# Side-chain swaps in a nanobody against a bacterial GNAT acetyltransferase

The target is a bacterial N-acetyltransferase of the GNAT family, or possibly one domain of it.

Target sequence: MGVSFRAATPSDIPALHALVESGYRGDSAKQGWTHEADLLGGQRTDQAALAEMIADPAQTILLAERDGALIGCVLIADKGGGVGYMGLLTVSPSLQAGGVGRALIGAAEAHARDALGAHTMELTVIKQRRELVEWYLRRGYALTGREEPFPLDDPRFGLPKTRDLVFVVLARAI

The site spans a helix and its adjoining loop, several strands, and a loop near the C-terminus. The binder is a 114-residue nanobody, numbered sequentially like the target rather than by an antibody scheme.

Starting nanobody: DVQLQESGGGLVQAGGSLRLSCAASGSLSRMFSVGWWRQAPGKEREFVARIYRDGSINLADSVKGRFTISIDSAENTLALQMNRLKPEDTAVYYCFARGAFIYWGQGTQVTVSS

A model of the two together, with the target as the first chain:
Amino acid sequence: MGVSFRAATPSDIPALHALVESGYRGDSAKQGWTHEADLLGGQRTDQAALAEMIADPAQTILLAERDGALIGCVLIADKGGGVGYMGLLTVSPSLQAGGVGRALIGAAEAHARDALGAHTMELTVIKQRRELVEWYLRRGYALTGREEPFPLDDPRFGLPKTRDLVFVVLARAI
Amino acid sequence: DVQLQESGGGLVQAGGSLRLSCAASGSLSRMFSVGWWRQAPGKEREFVARIYRDGSINLADSVKGRFTISIDSAENTLALQMNRLKPEDTAVYYCFARGAFIYWGQGTQVTVSS
């Protein structure tokens, strides 16, 4: 039984929110998937934020489904200038049997190429999540040398357990 | 952190013009895109206009030819010039800035009377 992909609609928001929050429930057994719970408290996102992402024509949330169950998601946003942005990559903790994360990245890259005309995909990772950075490096991404501020005082991005959080920017030609 | 504050909303007669402004606490030039959305009473929020980092502009079909979006980089402000306003343009207008995350202003009311 393979994984299928489709774009999220507003009716998907409750299940999508539950999926994203399930990634925070402390399942550290997943190989290569560092949870933000080590660095952040609070919700990973909220339903209003997901609604905004779905409503924006420059963005798409792809859902990964298997046997009718939502098992993962990824956000693709248009940065303009032939550059896509990938975020919100989530795989269900109970179904992480390897490969779903790679499949989501592949689907996101294909979407960015086909729907946005992108030649480059960028993403951000909290610098302290070293295993996740290394995981993306193994997937052909490269550190750009750029850093971006983490929104330390905006609870929509979680409740930081330290104030030294920063994003590193990674990129890949697609 | 980016904080956005809209201004320039108000009451205007149909056919009139209004200019909205959005002041930002962080550099708008670092965003993927910046722009405006609006929400009429009882309706879903809808896209109005955006400027991408490379300067390209995207406008909703319902406002093409009537609205103009611009950035003043020196003042770090985003503007929406709205001409030939219609009652259907009545809404709360939200400034947005899209980077890794989306930042929204609190909104400014625009009311177009017939």

Every structure and binding outcome here is computed, and none is measured. Each step makes one or more swaps in the parent, the best design so far, and is compared with it.

## Step 1: Arg50→Leu

The affinity prediction for Arg50→Leu is a decline from the parent. The binder's Arg50, in CDR2, forms a salt bridge with target Asp56. Leucine has no charge to offer that carboxylate, which may explain why the variant finds no reliable pose. The parent stays.

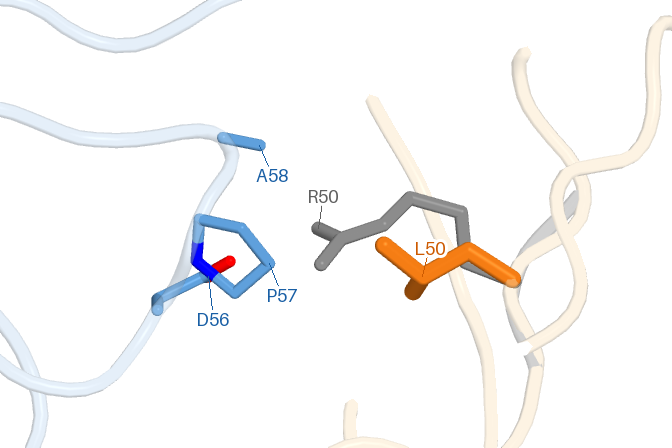
Arg50→Leu laid onto the parent's pose near target Asp56, Pro57 and Ala58, with the old side chain gray, the new one orange and target residues blue. In every panel, a dashed line is a polar contact in that particular model; only those that persist from model to model count as bonds in the text.

## Step 2: Arg50→Lys/Asp54→Val/Ile102→Tyr

With these swaps, the complex is predicted to weaken. Lysine keeps the charge facing target Asp56 but changes its reach and shape. Valine cannot make the hydrogen bond from CDR2's Asp54 to the backbone of target Gly81, and tyrosine adds bulk where CDR3's Ile102 bonds through its backbone to target Arg156. The pose becomes uncertain, no single swap can be blamed, and all are dropped.

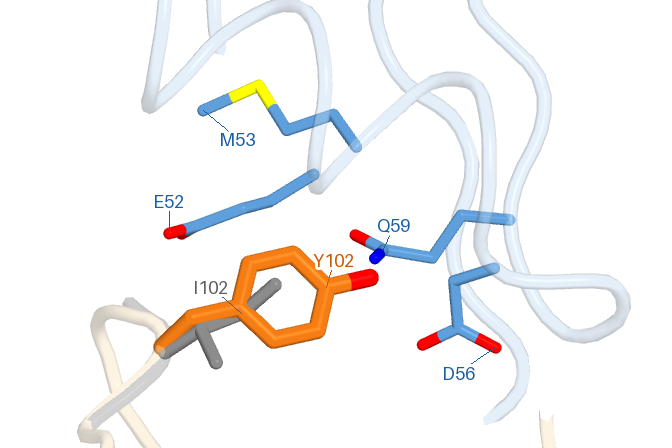
Ile102→Tyr laid onto the parent's pose, with target Glu52, Met53, Asp56 and Gln59.

## Step 3: Tyr52→His/Arg98→Leu/Phe101→Thr

This variant shows poorer predicted binding. In the parent, CDR2's Tyr52 lies against target Asp78 and Gly80. In CDR3, Arg98 hydrogen-bonds to target Gln59, and Phe101 nestles among target Pro151, Phe157 and Phe167. The swaps shrink two aromatic side chains and remove a hydrogen-bond donor, any of which could account for the unsettled pose. The parent is kept.

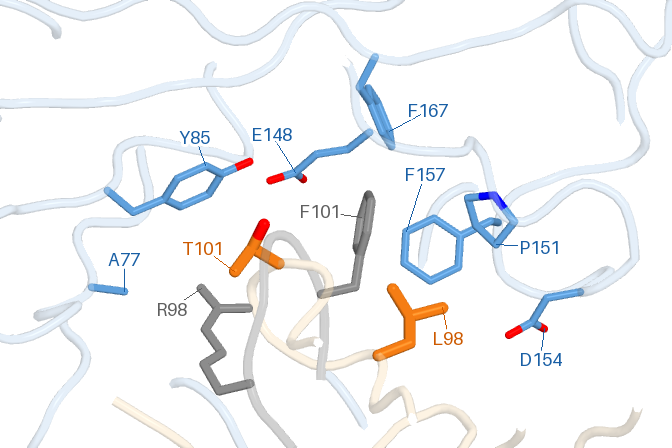
Phe101→Thr and Arg98→Leu, with target residues including Tyr85, Pro151, Phe157 and Phe167.

## Step 4: Arg50→Asn

In this model, Arg50→Asn appears to leave the binder worse at binding the target. Asparagine is polar but short and neutral, so it cannot replace the salt bridge to target Asp56. No dependable pose emerges, suggesting that polarity alone is not enough. Arginine stays.

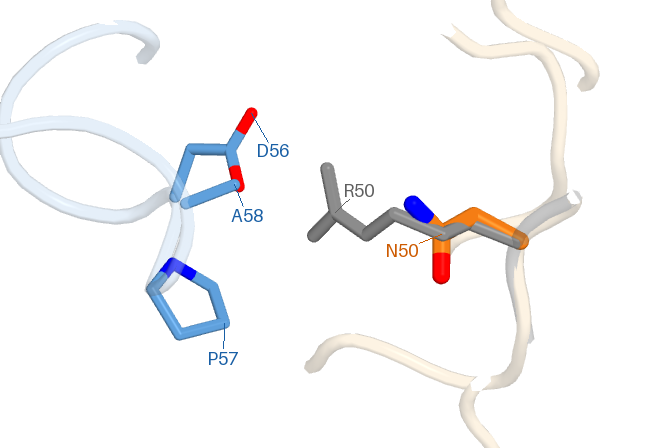
Arg50→Asn laid onto the parent's pose, beside target Asp56, Pro57 and Ala58.

## Step 5: Phe32→Trp

Compared with the parent, the binder carrying Phe32→Trp shows a large gain in predicted affinity. This CDR1 position rests against target Lys79 and Tyr85 both before and after, and the broader indole probably covers the lysine's aliphatic stem and the tyrosine ring more fully. The binder's Asp1 also leaves target Pro151 and no longer sits close to the like-charged target Asp153, which may help. This variant becomes the parent.

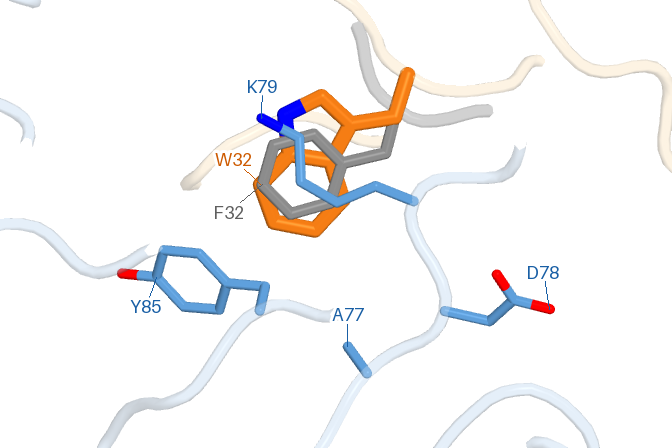
Phe32→Trp with target Ala77, Asp78, Lys79 and Tyr85.

## Step 6: Arg30→Asn/Tyr52→Glu/Arg98→Ser

Carrying these swaps, the binder is expected to attach far less firmly. In the current parent, CDR1's Arg30 forms a salt bridge with target Glu148 and touches Pro149, Tyr52 covers target Asp78 through Gly80, and Arg98 bonds to target Gln59. The variant has no trustworthy pose. Losing two positive charges and adding a negative one plausibly suits this acid-rich site badly, though the effects cannot be separated here. None is kept.

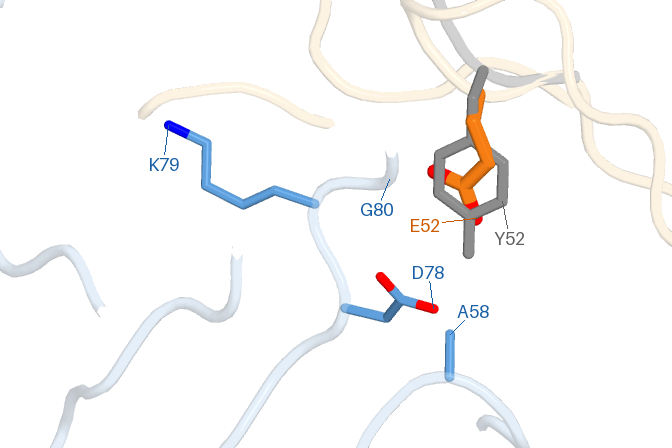
Tyr52→Glu laid onto the parent's pose, with target Ala58, Asp78, Lys79 and Gly80.

## Step 7: Ala100→Ile

The affinity prediction for Ala100→Ile is an improvement over the parent. The binder's Ala100, in CDR3, makes no lasting contact, whereas isoleucine reaches target Thr124, Glu148 and Phe167. The branched hydrocarbon seems to fill space that a methyl group leaves empty. Ile100 is carried forward.

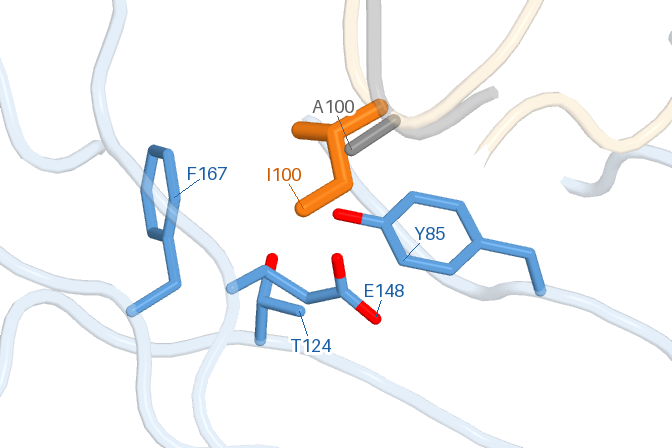
Ala100→Ile with target Tyr85, Thr124, Glu148 and Phe167.

## Step 8: Arg50→His/Arg98→Leu/Ile100→Asn

Owing to this combination, the modelled complex weakens sharply. Histidine, short and mostly neutral, is a poor substitute in the salt bridge to target Asp56. Leucine cannot hydrogen-bond to target Gln59, and asparagine puts a polar amide where isoleucine meets target Phe167. Each could contribute to the loss of a well-defined pose, and the parent stands.

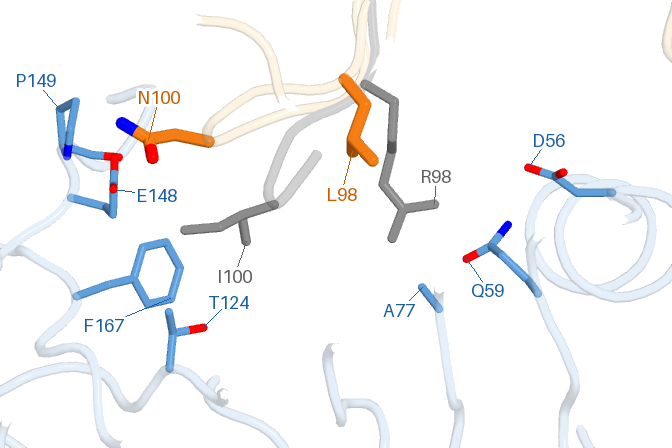
Ile100→Asn and Arg98→Leu laid onto the parent's pose, with target residues including Gln59, Thr124, Glu148 and Phe167.

## Step 9: Tyr52→Phe/Asn58→Ser/Arg98→Lys

This variant shows better predicted binding. Phe52 covers target Asp78, Lys79 and Gly80 as tyrosine does, without the hydroxyl. The binder's position 58, in CDR2, has no persistent contact either way. Lys98 keeps the positive charge but only grazes target Gln59 in place of a hydrogen bond, while the binder's Asp54 gains packing against target Gly81. These contacts do not reveal which swap helps, and all three enter the new parent.

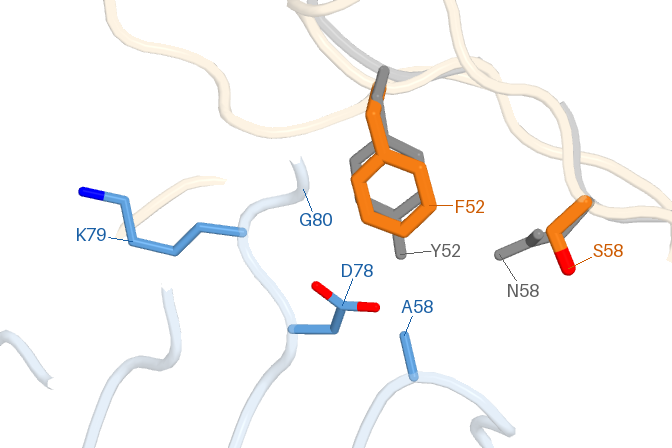
Tyr52→Phe and Asn58→Ser, with target Ala58, Asp78, Lys79 and Gly80.

## Step 10: Phe52→Glu

In this model, Phe52→Glu leaves the binder much worse at binding the target. The ring that lies across target Asp78 through Gly80 is gone, and the pose is no longer reliable. Lost flat surface and repulsion from target Asp78 are both likely causes. Glutamate here could by itself account for step 6. Phe52 stays.

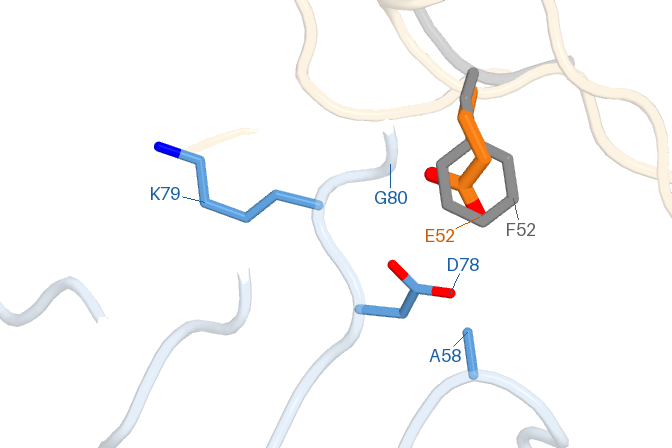
Phe52→Glu laid onto the parent's pose, near target Ala58, Asp78, Lys79 and Gly80.

## Step 11: Phe101→Met

Relative to the parent, the binder carrying Phe101→Met shows essentially no change in predicted affinity. Methionine keeps contact with target Pro151 and Phe157 and trades Phe167 for Asp154. A sizeable, flexible nonpolar chain apparently serves as well as a ring. With nothing gained, Phe101 remains.

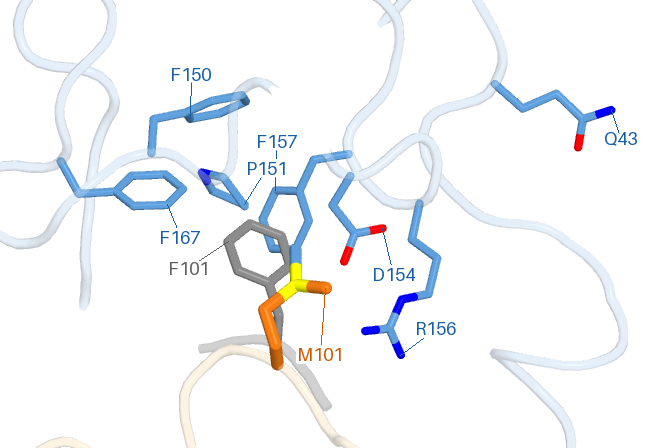
Phe101→Met with target residues including Pro151, Asp154, Phe157 and Phe167.

## Step 12: Arg30→Leu

Carrying Arg30→Leu, the binder is expected to attach about as firmly as before. Leucine gives up the salt bridge with target Glu148 but still touches Pro149, and the binder's Ile100 picks up target Tyr85. Either the bridge contributes little or the added packing offsets it. The parent is unchanged.

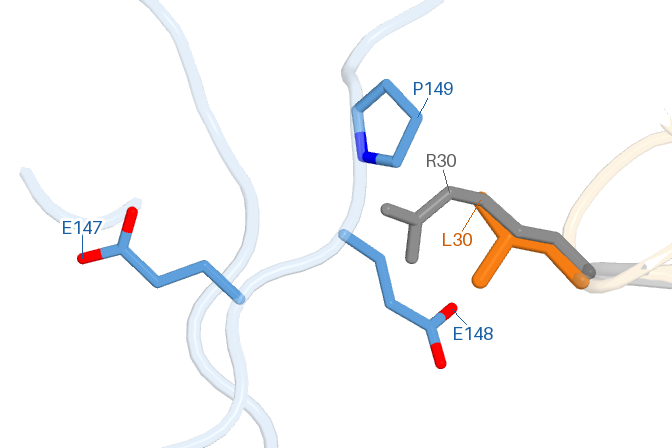
Arg30→Leu with target Glu147, Glu148 and Pro149.

## Step 13: Lys98→Met

The affinity prediction for Lys98→Met is a decline from the parent. Methionine sits against target Gln59, which lysine only brushes, while the binder's Arg30 slips off target Pro149. Closer contact at position 98 does not translate into a better prediction, perhaps because a positive charge suits a spot near target Asp56 and Asp78. Lys98 is retained.

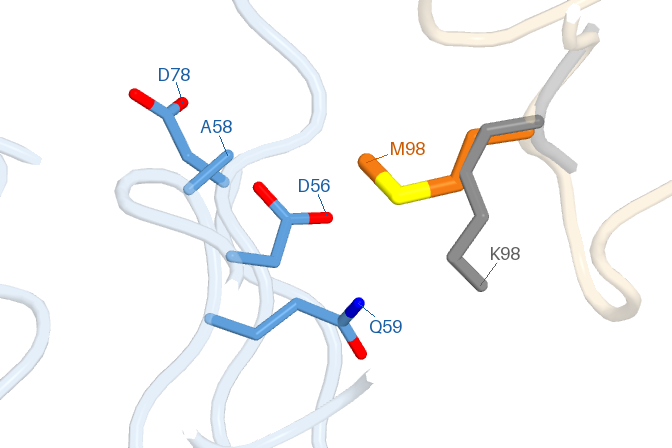
Lys98→Met with target Asp56, Ala58, Gln59 and Asp78.

## Step 14: Arg50→Leu

With Arg50→Leu in the current parent, the complex is predicted to weaken greatly. As in step 1, the salt bridge to target Asp56 is removed and no convincing pose is found. The gains made elsewhere apparently cannot make up for it, so Arg50 stays.

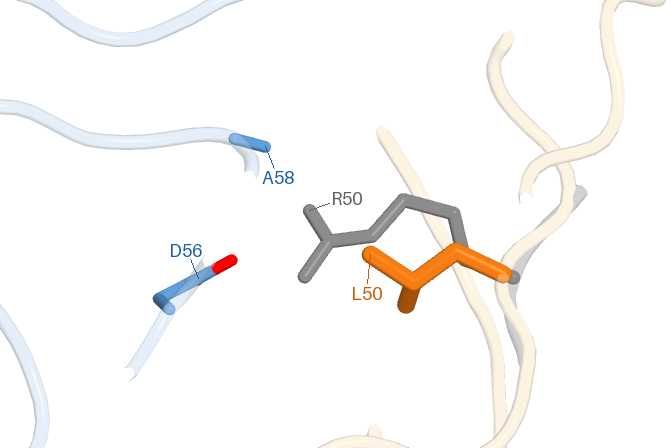
Arg50→Leu laid onto the parent's pose, beside target Asp56 and Ala58.

## Step 15: Phe52→Trp

The Phe52→Trp variant shows roughly unchanged predicted binding. Tryptophan still covers target Asp78 through Gly80 and also reaches target Ala58, and the binder's Ile100 gains target Tyr85. However, the binder's Asp54 loses both its hydrogen bond and its packing with target Gly81. The gains and losses may cancel, and Phe52 is kept.

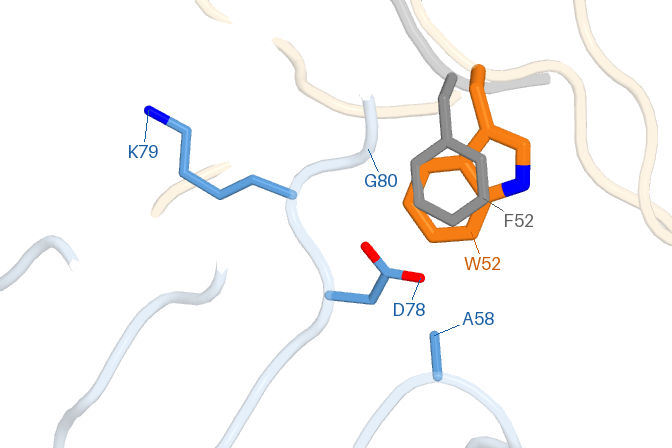
Phe52→Trp with target Ala58, Asp78, Lys79 and Gly80.

## Step 16: Arg30→Asn

In this model, Arg30→Asn leaves the binder no better or worse at binding the target. Asparagine loses both target Glu148 and Pro149 and finds no steady partner. Together with step 12, this suggests that the contacts at position 30 are dispensable. The parent stays.

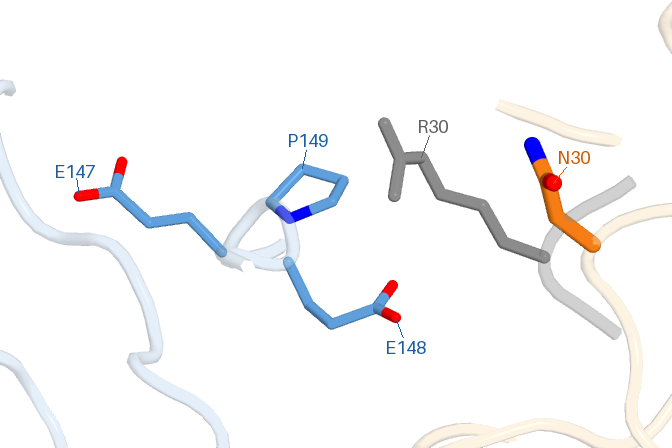
Arg30→Asn with target Glu147, Glu148 and Pro149.

## Step 17: Tyr103→Trp

Compared with the parent, the binder carrying Tyr103→Trp shows about the same predicted affinity. CDR3's Tyr103 only skims target Arg156, and tryptophan merely adds a glancing touch to target Asp154. At the edge of the interface, a larger ring probably has little to bury. The swap is not kept.

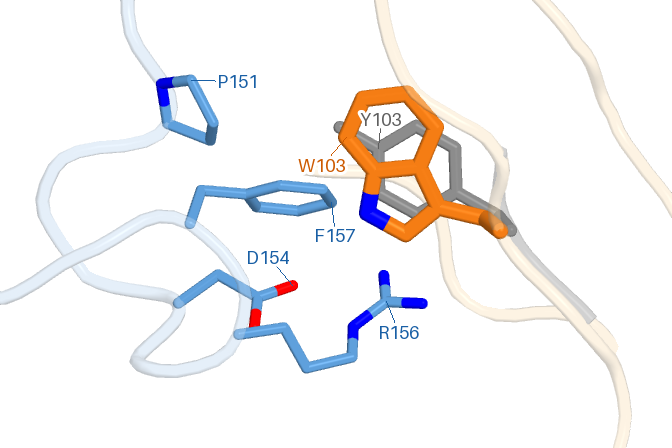
Tyr103→Trp with target Pro151, Asp154, Arg156 and Phe157.

## The final design

The best design is the parent from step 9, which carries Phe32→Trp/Tyr52→Phe/Asn58→Ser/Arg98→Lys/Ala100→Ile. It is predicted to bind far better than the start, and its interface is modelled with confidence.

Final nanobody: DVQLQESGGGLVQAGGSLRLSCAASGSLSRMWSVGWWRQAPGKEREFVARIFRDGSISLADSVKGRFTISIDSAENTLALQMNRLKPEDTAVYYCFAKGIFIYWGQGTQVTVSS

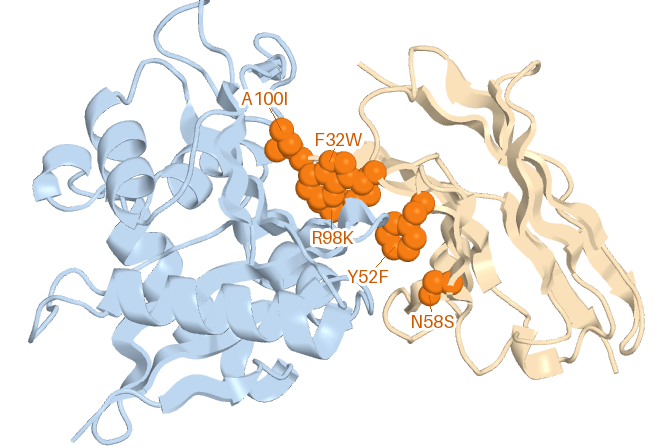
The whole final complex, with the target pale blue, the binder pale orange and the side chains that differ from the start as orange spheres.

## What this target wants from a binder

The predictions favor positive charge facing the acidic patch around target Asp56. Arginine at binder position 50 supplies it, and leucine or asparagine alone fares worse, while lysine and histidine appear only in losing combinations. At binder position 98, lysine is favored over methionine.

They also favor well-fitted nonpolar surface: tryptophan at binder position 32 against target Lys79 and Tyr85, an aromatic ring at 52 across target Asp78 through Gly80, isoleucine at 100 against target Thr124, Glu148 and Phe167, and phenylalanine or methionine at 101 beside target Pro151 and Phe157. The binder's Asp54 and framework residues Trp37, Phe47 and Trp104 also make contact, but none is tested alone.

Binder positions 30 and 103 tolerate the swaps tried without benefit. The predictions argue against removing the charge at 50 or 98 and against placing an acid at 52.